# Binding the helices and sheet edges of a NUDIX hydrolase

The target was a NUDIX hydrolase from Thermomonosporaceae, or possibly one domain of it. Its binding site combined exposed strand edges, which offered backbone hydrogen bonds, with an N-terminal helical region rich in hydrophobic residues and arginines.

Target sequence: MKIPFGVPRHARGRYGSLVARIWRRLGGRAQWRLARLRHQTFLVYAGGIVRDEKGRILLLRHRMWPAYRAWGLPGGYVNAGERLEDGVTREVREETSLEVSVTGPPLRLDSGFQHRIEAYFEALLVGGRLEIDAAEILEARWCALDALPDEMSPRLRTVIRALDLATG

Starting minibinder, 83 residues: DFLEELAKALGGKGMKIGDNRYMFLFEFESREDAEEFAKEMREELEKLAKDPESRVKSYESYGVLEFDNGKESWVALVILQLR

The predicted pose of the binder on its target:
Amino acid sequence: MKIPFGVPRHARGRYGSLVARIWRRLGGRAQWRLARLRHQTFLVYAGGIVRDEKGRILLLRHRMWPAYRAWGLPGGYVNAGERLEDGVTREVREETSLEVSVTGPPLRLDSGFQHRIEAYFEALLVGGRLEIDAAEILEARWCALDALPDEMSPRLRTVIRALDLATG
Amino acid sequence: DFLEELAKALGGKGMKIGDNRYMFLFEFESREDAEEFAKEMREELEKLAKDPESRVKSYESYGVLEFDNGKESWVALVILQLR
């Protein structure tokens, strides 16, 4: 393994301080991983673990998903120019008419997909009246963490349970 | 070009996630290191976002746990929106 040496000699101008700071933190010991796919645009999915004041989470049963795994978190792909947390609040509003507040940085990234990254945020219910978008959503349910629906993909169940451990 | 300079300096690449919009993941051994790097990036990018001659329009920077096919790592997630 070859250890990088020093600050890059070609760092210049307006951006030189940024490049130098990155390089010093990564110098020689940092293991960085390249984005695996350089030839296509990646999609960014933003999903929300939305909690009410009782600590339950919001789950949606999707009309177009296979019935054995139709339950999932609210969310969707982030629009052009949209911050990831704003994507969460927009999708929750579009799908359920609820207003939520994202409470911190993303708690988890899933990057093992081809051309997609999923970011998951915790959010708190702050207003609105639950009215689902019936064109896409069959049912919405507030679930205790120990009482999740069976018709949920194993991966999403793992996402939800891992977040409980990370915050504990 | 700024992205080419960054890629060259790191020997790596950014992911394009939209028009003039790029995502970088920097891997660290700990949550604390990822969060500290993410904070330093926010400080530098804020200066650039306020500079009218800079191409940086907006940014996001976070320390976060990444899962890649069962492998976990702490990363600094940096998103740049360029003018």

At the start, binder strand 1 paired with target Phe42, and strand 3 with target Leu109 and Ser111, while binder helix 2 lay against target Leu18, Ile22 and Arg25. Each mutant was compared with the reference, the best design up to that point. All structures and effects came from computation, and none was measured experimentally.

## The strand pairings

Lys16→Arg, Glu66→His and Phe67→Val were together expected to help. Arg16 kept the backbone hydrogen bond to target Phe42 and added a bond to Thr41. His66, like the glutamate, lay against target Leu109 and hydrogen-bonded to Ser111. Val67 preserved the strand pairing and the contact with target Arg108, although an additional bond to Ser111 disappeared. Arginine's polar reach and valine's preference for strands may both have contributed, but the binder also moved, and no replacement was tested alone. This mutant became the reference.

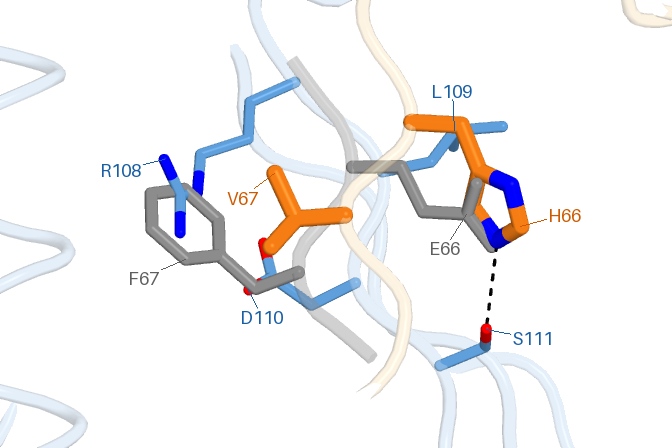
Phe67→Val and Glu66→His beside target Arg108, Leu109 and Ser111, with old side chains gray, new ones orange and target residues blue. Only one of the repeated predictions is pictured each time, with dashes for its possible hydrogen bonds; only those that persist from model to model count as bonds in the text.

Gly11→Gln, Arg55→His and His66→Leu were predicted to be harmless but no improvement, and were not kept. Position 11 had no stable partner either way, while His55 gained a backbone hydrogen bond to target Tyr15. Leu66 still touched target Leu109, but its nonpolar side chain could not bond to Ser111. In the shifted complex, binder Asp68 bonded to that serine, perhaps offsetting the loss.

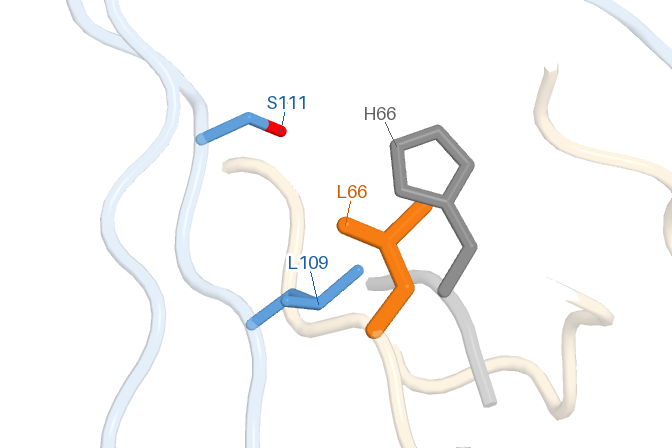
His66→Leu next to target Leu109 and Ser111.

## The helices and adjoining loops

The mutant carrying Asp33→Val, Glu40→Tyr and Glu44→Leu was expected to be a much weaker binder. In the reference, these helix 2 residues offered only a glancing contact between Glu44 and target Ser17. The mutant could not be placed reliably, so its contacts were unknown. Removing three acidic groups may have reduced attraction to the arginine-rich target while exposing hydrophobic surface.

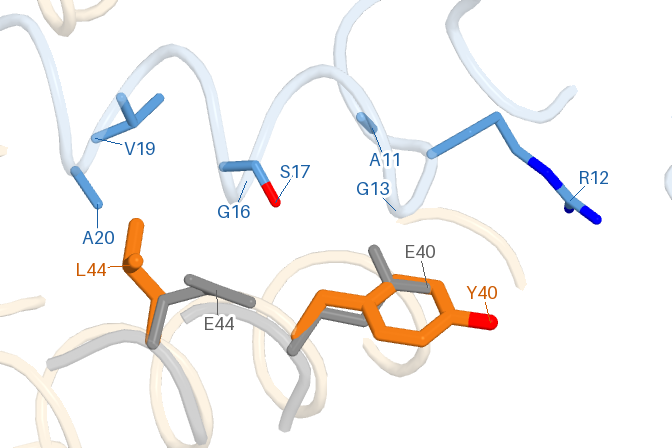
Glu40→Tyr and Glu44→Leu overlaid on the reference pose, near target Gly13, Gly16, Ser17 and Ala20.

Leu10→Arg, Phe28→Val and Asp51→Tyr were predicted to be very harmful. Leu10 had grazed target Val19, the other two had no lasting contacts, and no dependable complex emerged for the mutant. Putting a charge in place of a helix leucine could have disrupted hydrophobic packing, although its effect could not be separated from the others.

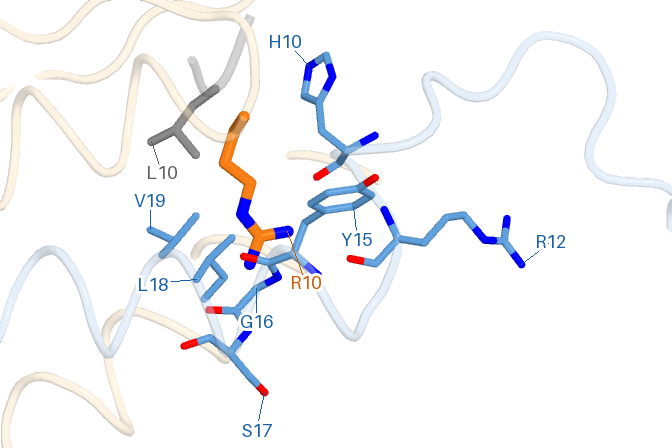
Leu10→Arg superimposed on the reference pose, near target Tyr15, Leu18 and Val19.

## The sheet and its margins

Combining Asp1→Trp, Met15→Phe and Asp68→Leu was expected to make little difference, so the reference stood. Phe15 met target Phe42 and Ile117 just as methionine had, suggesting that this nonpolar patch accepted either shape. Leu68 gave up the aspartate's hydrogen bond to the backbone of target Gly112, and position 1 found no stable partner despite some movement of the binder.

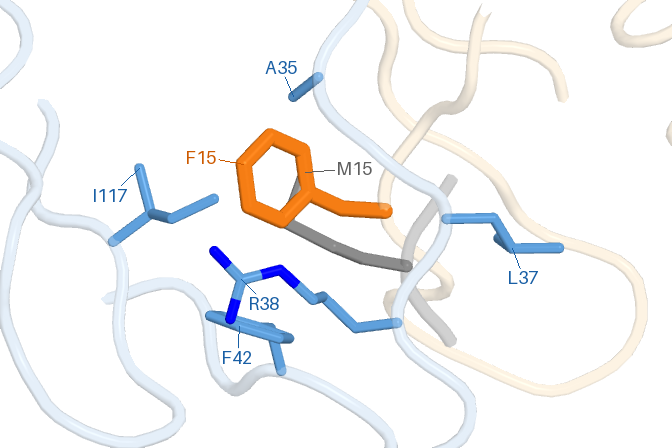
Met15→Phe beside target Phe42 and Ile117.

Glu29→Lys alone was predicted to be neutral and was not retained. Neither side chain engaged the target consistently, which probably explained why the charge reversal mattered so little. Elsewhere, binder Glu44 and Asp68 gained hydrogen bonds to target Ser17 and Ser111, respectively, while binder His66 lost its packing against Ser111.

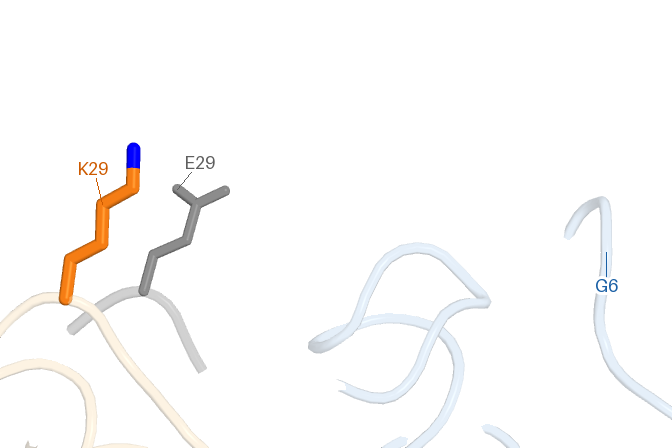
Glu29→Lys near target Gly6.

With Phe28→Arg, the design was expected to be a stronger binder. The phenylalanine had made no persistent target contact, and the arginine only brushed target Val7 and Tyr15, so local contacts did not explain the gain. However, the binder repositioned: its Asp1 hydrogen-bonded to target His39, and its Phe2 settled against target Gln31 and Trp32. The benefit was plausibly indirect, through better seating of helix 1. This mutant became the reference.

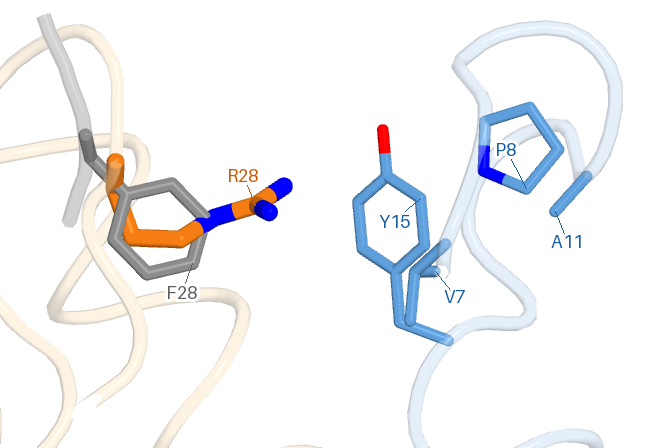
Phe28→Arg near target Val7, Pro8, Ala11 and Tyr15.

Arg21→Asn was expected neither to help nor to hurt, and arginine stayed. It had hydrogen-bonded to the backbone of target Glu82, whereas asparagine bonded to that of neighboring Gly81. This target loop apparently accepted a neutral polar partner as readily as a charged one.

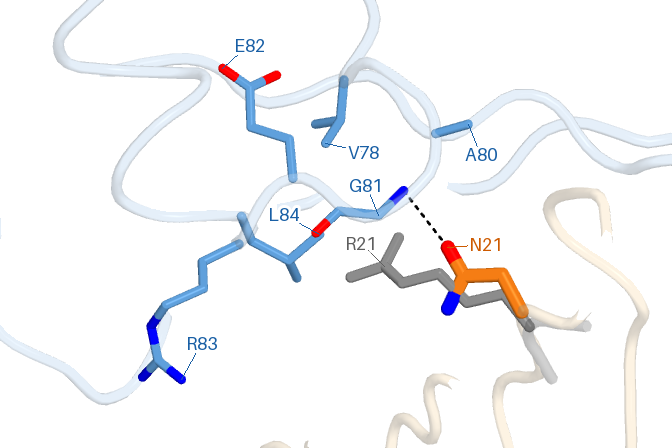
Arg21→Asn beside target Gly81, Glu82 and Arg83.

## The helical contact surface

Glu44→Trp was predicted to be very harmful. In the current reference, the glutamate rested against target Gly16 and Ala20, small residues that allow helices to approach closely. Tryptophan kept only the Ala20 contact, and the binder shifted. Binder Phe2 lost target Gln31, binder Leu6 lost target Leu26, and binder Tyr22 lost its bond to the backbone of target Trp32. The bulky ring probably fitted poorly here, disturbing contacts well beyond its own position.

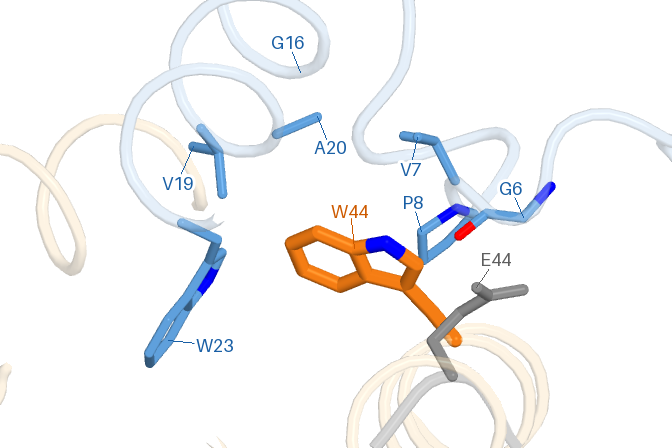
Glu44→Trp facing target Gly16, Val19, Ala20 and Trp23.

For Phe2→Leu, the prediction was a harmless change with no gain, and it was not adopted. Leucine retained the contacts with target Leu26, Gln31 and Trp32 but no longer reached Gly27. Binder Glu40 also lost a bond to the backbone of target Gly16. A smaller hydrophobic side chain seemed sufficient for this patch.

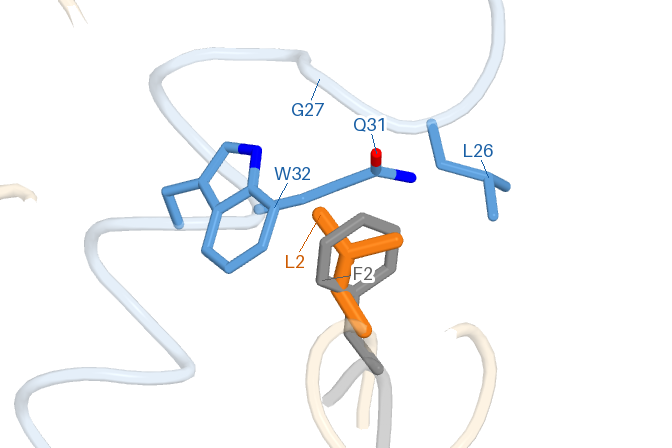
Phe2→Leu among target Leu26, Gly27, Gln31 and Trp32.

Leu3→Arg, Lys13→Glu and Arg21→Lys were jointly expected to hurt. Lys21 preserved the bond to the backbone of target Glu82, and position 13 remained without a steady partner. Position 3, however, moved from target His39 to Leu37. As the complex rearranged, binder Asp1 also lost His39, and binder Phe2 lost target Trp32. These losses pointed toward a disturbed start of helix 1, without proving Arg3 responsible.

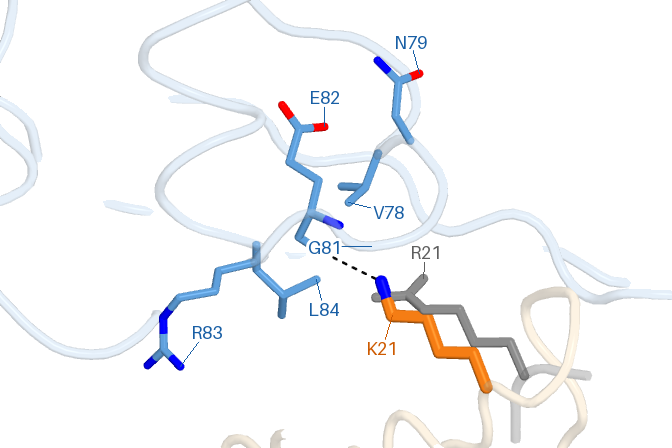
Arg21→Lys near target Gly81, Glu82 and Arg83.

## Sheet side chains and the neighboring helix

Arg21→Lys, Tyr22→Lys and Glu60→Val gave a mutant expected to be a far weaker binder. Its position on the target was uncertain, leaving only the old contacts as evidence. Arg21 had bonded to target Glu82, and Glu60 had touched target Arg83 while sitting near the like-charged Glu85. Tyr22 had both leaned on target Trp32 and hydrogen-bonded to its backbone. Lysine would poorly reproduce that aromatic contact, one plausible contributor to the loss.

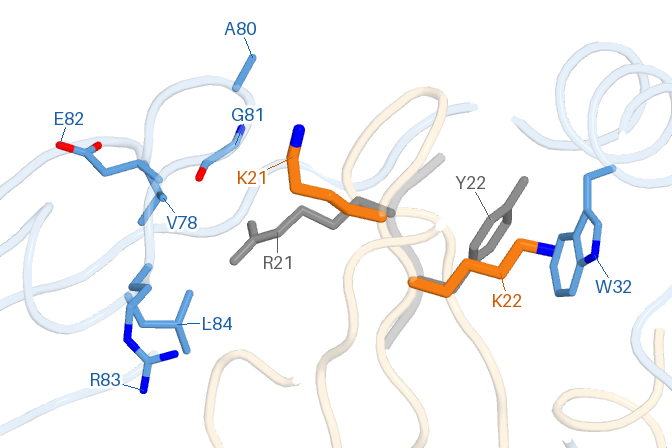
Arg21→Lys and Tyr22→Lys overlaid on the reference pose, with target Trp32, Gly81 and Glu82.

Ile17→Met, Tyr62→His and Val64→Asp were expected to hurt greatly. Met17 maintained the contact with target Val44. His62 still touched target Pro106 but lost Pro105 and the hydrogen bond to Glu85. Val64 had nestled against target Pro106, Arg108 and Leu109, whereas aspartate merely skimmed Pro106 and Leu107. Burying a carboxylate is costly, so this largely nonpolar patch probably suited it poorly, and the shorter ring at position 62 may have added to the damage.

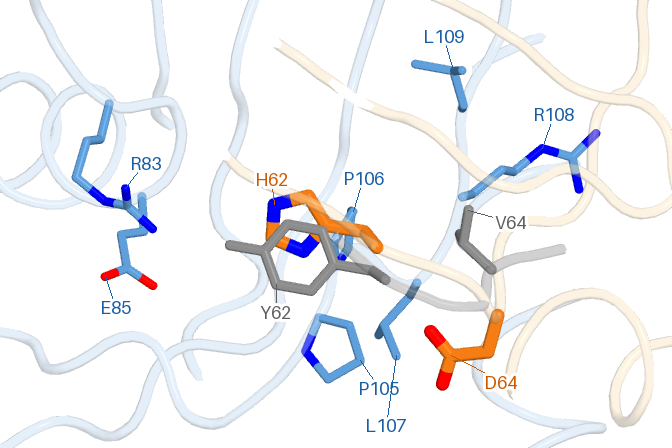
Val64→Asp and Tyr62→His beside target Glu85, Pro105, Pro106, Arg108 and Leu109.

Leu80→Ile was predicted to be harmless, with no advantage, so leucine remained. Both isomers contacted target Trp23, suggesting some tolerance for branching against that ring. Hydrogen bonds from binder Tyr22, Glu40 and Arg83 disappeared with little net effect.

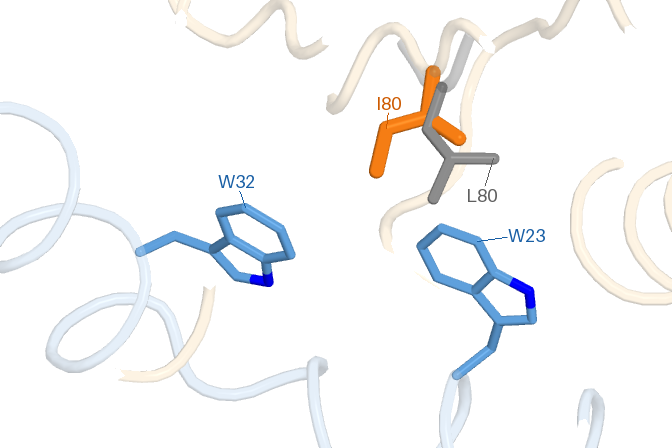
Leu80→Ile near target Trp23 and Trp32.

Gly12→Ala, Phe26→Asp and Leu77→Trp were predicted to be severely harmful. Gly12 had lacked a stable target contact, Phe26 had lightly touched target Trp23, and Leu77 had rested on target Leu109. The mutant yielded no trustworthy bound arrangement. A charge at position 26 or excess bulk at 77 could have upset the interface or the binder's own fold, but the cause remained unresolved.

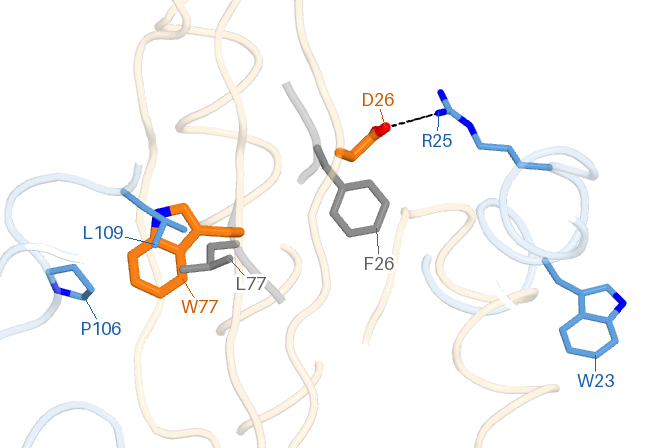
Leu77→Trp and Phe26→Asp superimposed on the reference pose, with target Trp23, Arg25, Pro106 and Leu109.

With Leu10→Tyr, Asp19→Pro and Leu65→Tyr, a weaker binder was expected. Leu10 had fitted against target Val19, Ile22 and Trp23, while tyrosine kept Ile22 and traded the others for Leu18. Pro19 lost a faint contact with target Arg36. Tyr65 preserved the backbone pairing with target Leu109 and added contact with Arg108. Since binder Phe2 and Leu6 both lost target Trp32, poorer packing of helix 1 was a plausible explanation.

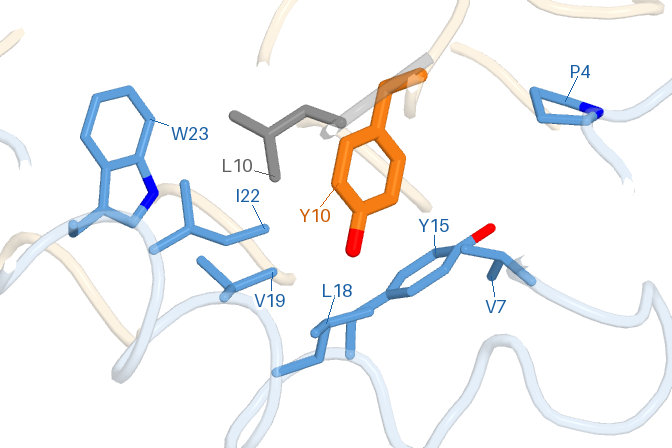
Leu10→Tyr among target Leu18, Val19, Ile22 and Trp23.

## The interface as a whole

The best design carried Lys16→Arg, Phe28→Arg, Glu66→His and Phe67→Val, and was expected to be a much stronger binder than the starting design.

Final sequence: DFLEELAKALGGKGMRIGDNRYMFLFERESREDAEEFAKEMREELEKLAKDPESRVKSYESYGVLHVDNGKESWVALVILQLR

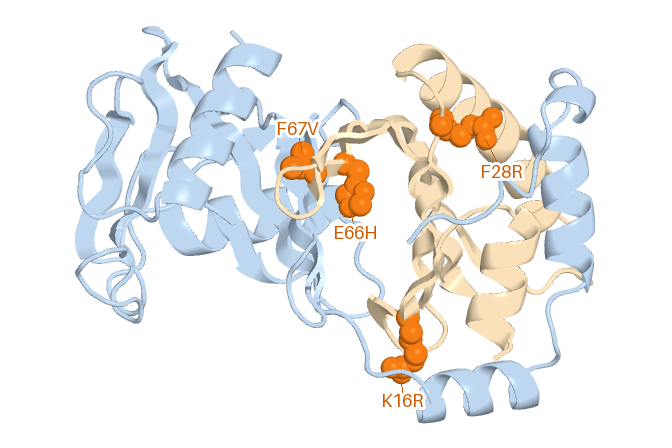
The final complex, with the target pale blue, the binder pale orange and side chains that differ from the start shown as orange spheres.

The predictions favored a binder paired with both target strand edges, through Arg16 at target Phe42 and through positions 65 and 67 at target Leu109 and Ser111. Binder Tyr62 and Val64 covered the patch around target Pro106. Hydrophobic side chains at binder positions 2, 6, 10 and 80, together with Tyr22, covered the surface around target Trp23 and Trp32. Arginine was favored over phenylalanine at position 28, apparently for its effect on placement. Positions 2, 15 and 80 tolerated alternative nonpolar residues, and position 21 accepted another hydrogen-bonding group.

The clearest thing to avoid was tryptophan's bulk at binder position 44, opposite target Gly16 and Ala20. Less certainly, because the replacements came in groups, the predictions also disfavored stripping acidic residues from helix 2, enlarging Leu10 or Leu77, and putting charges at the binder's packing positions 3, 10, 22 and 64.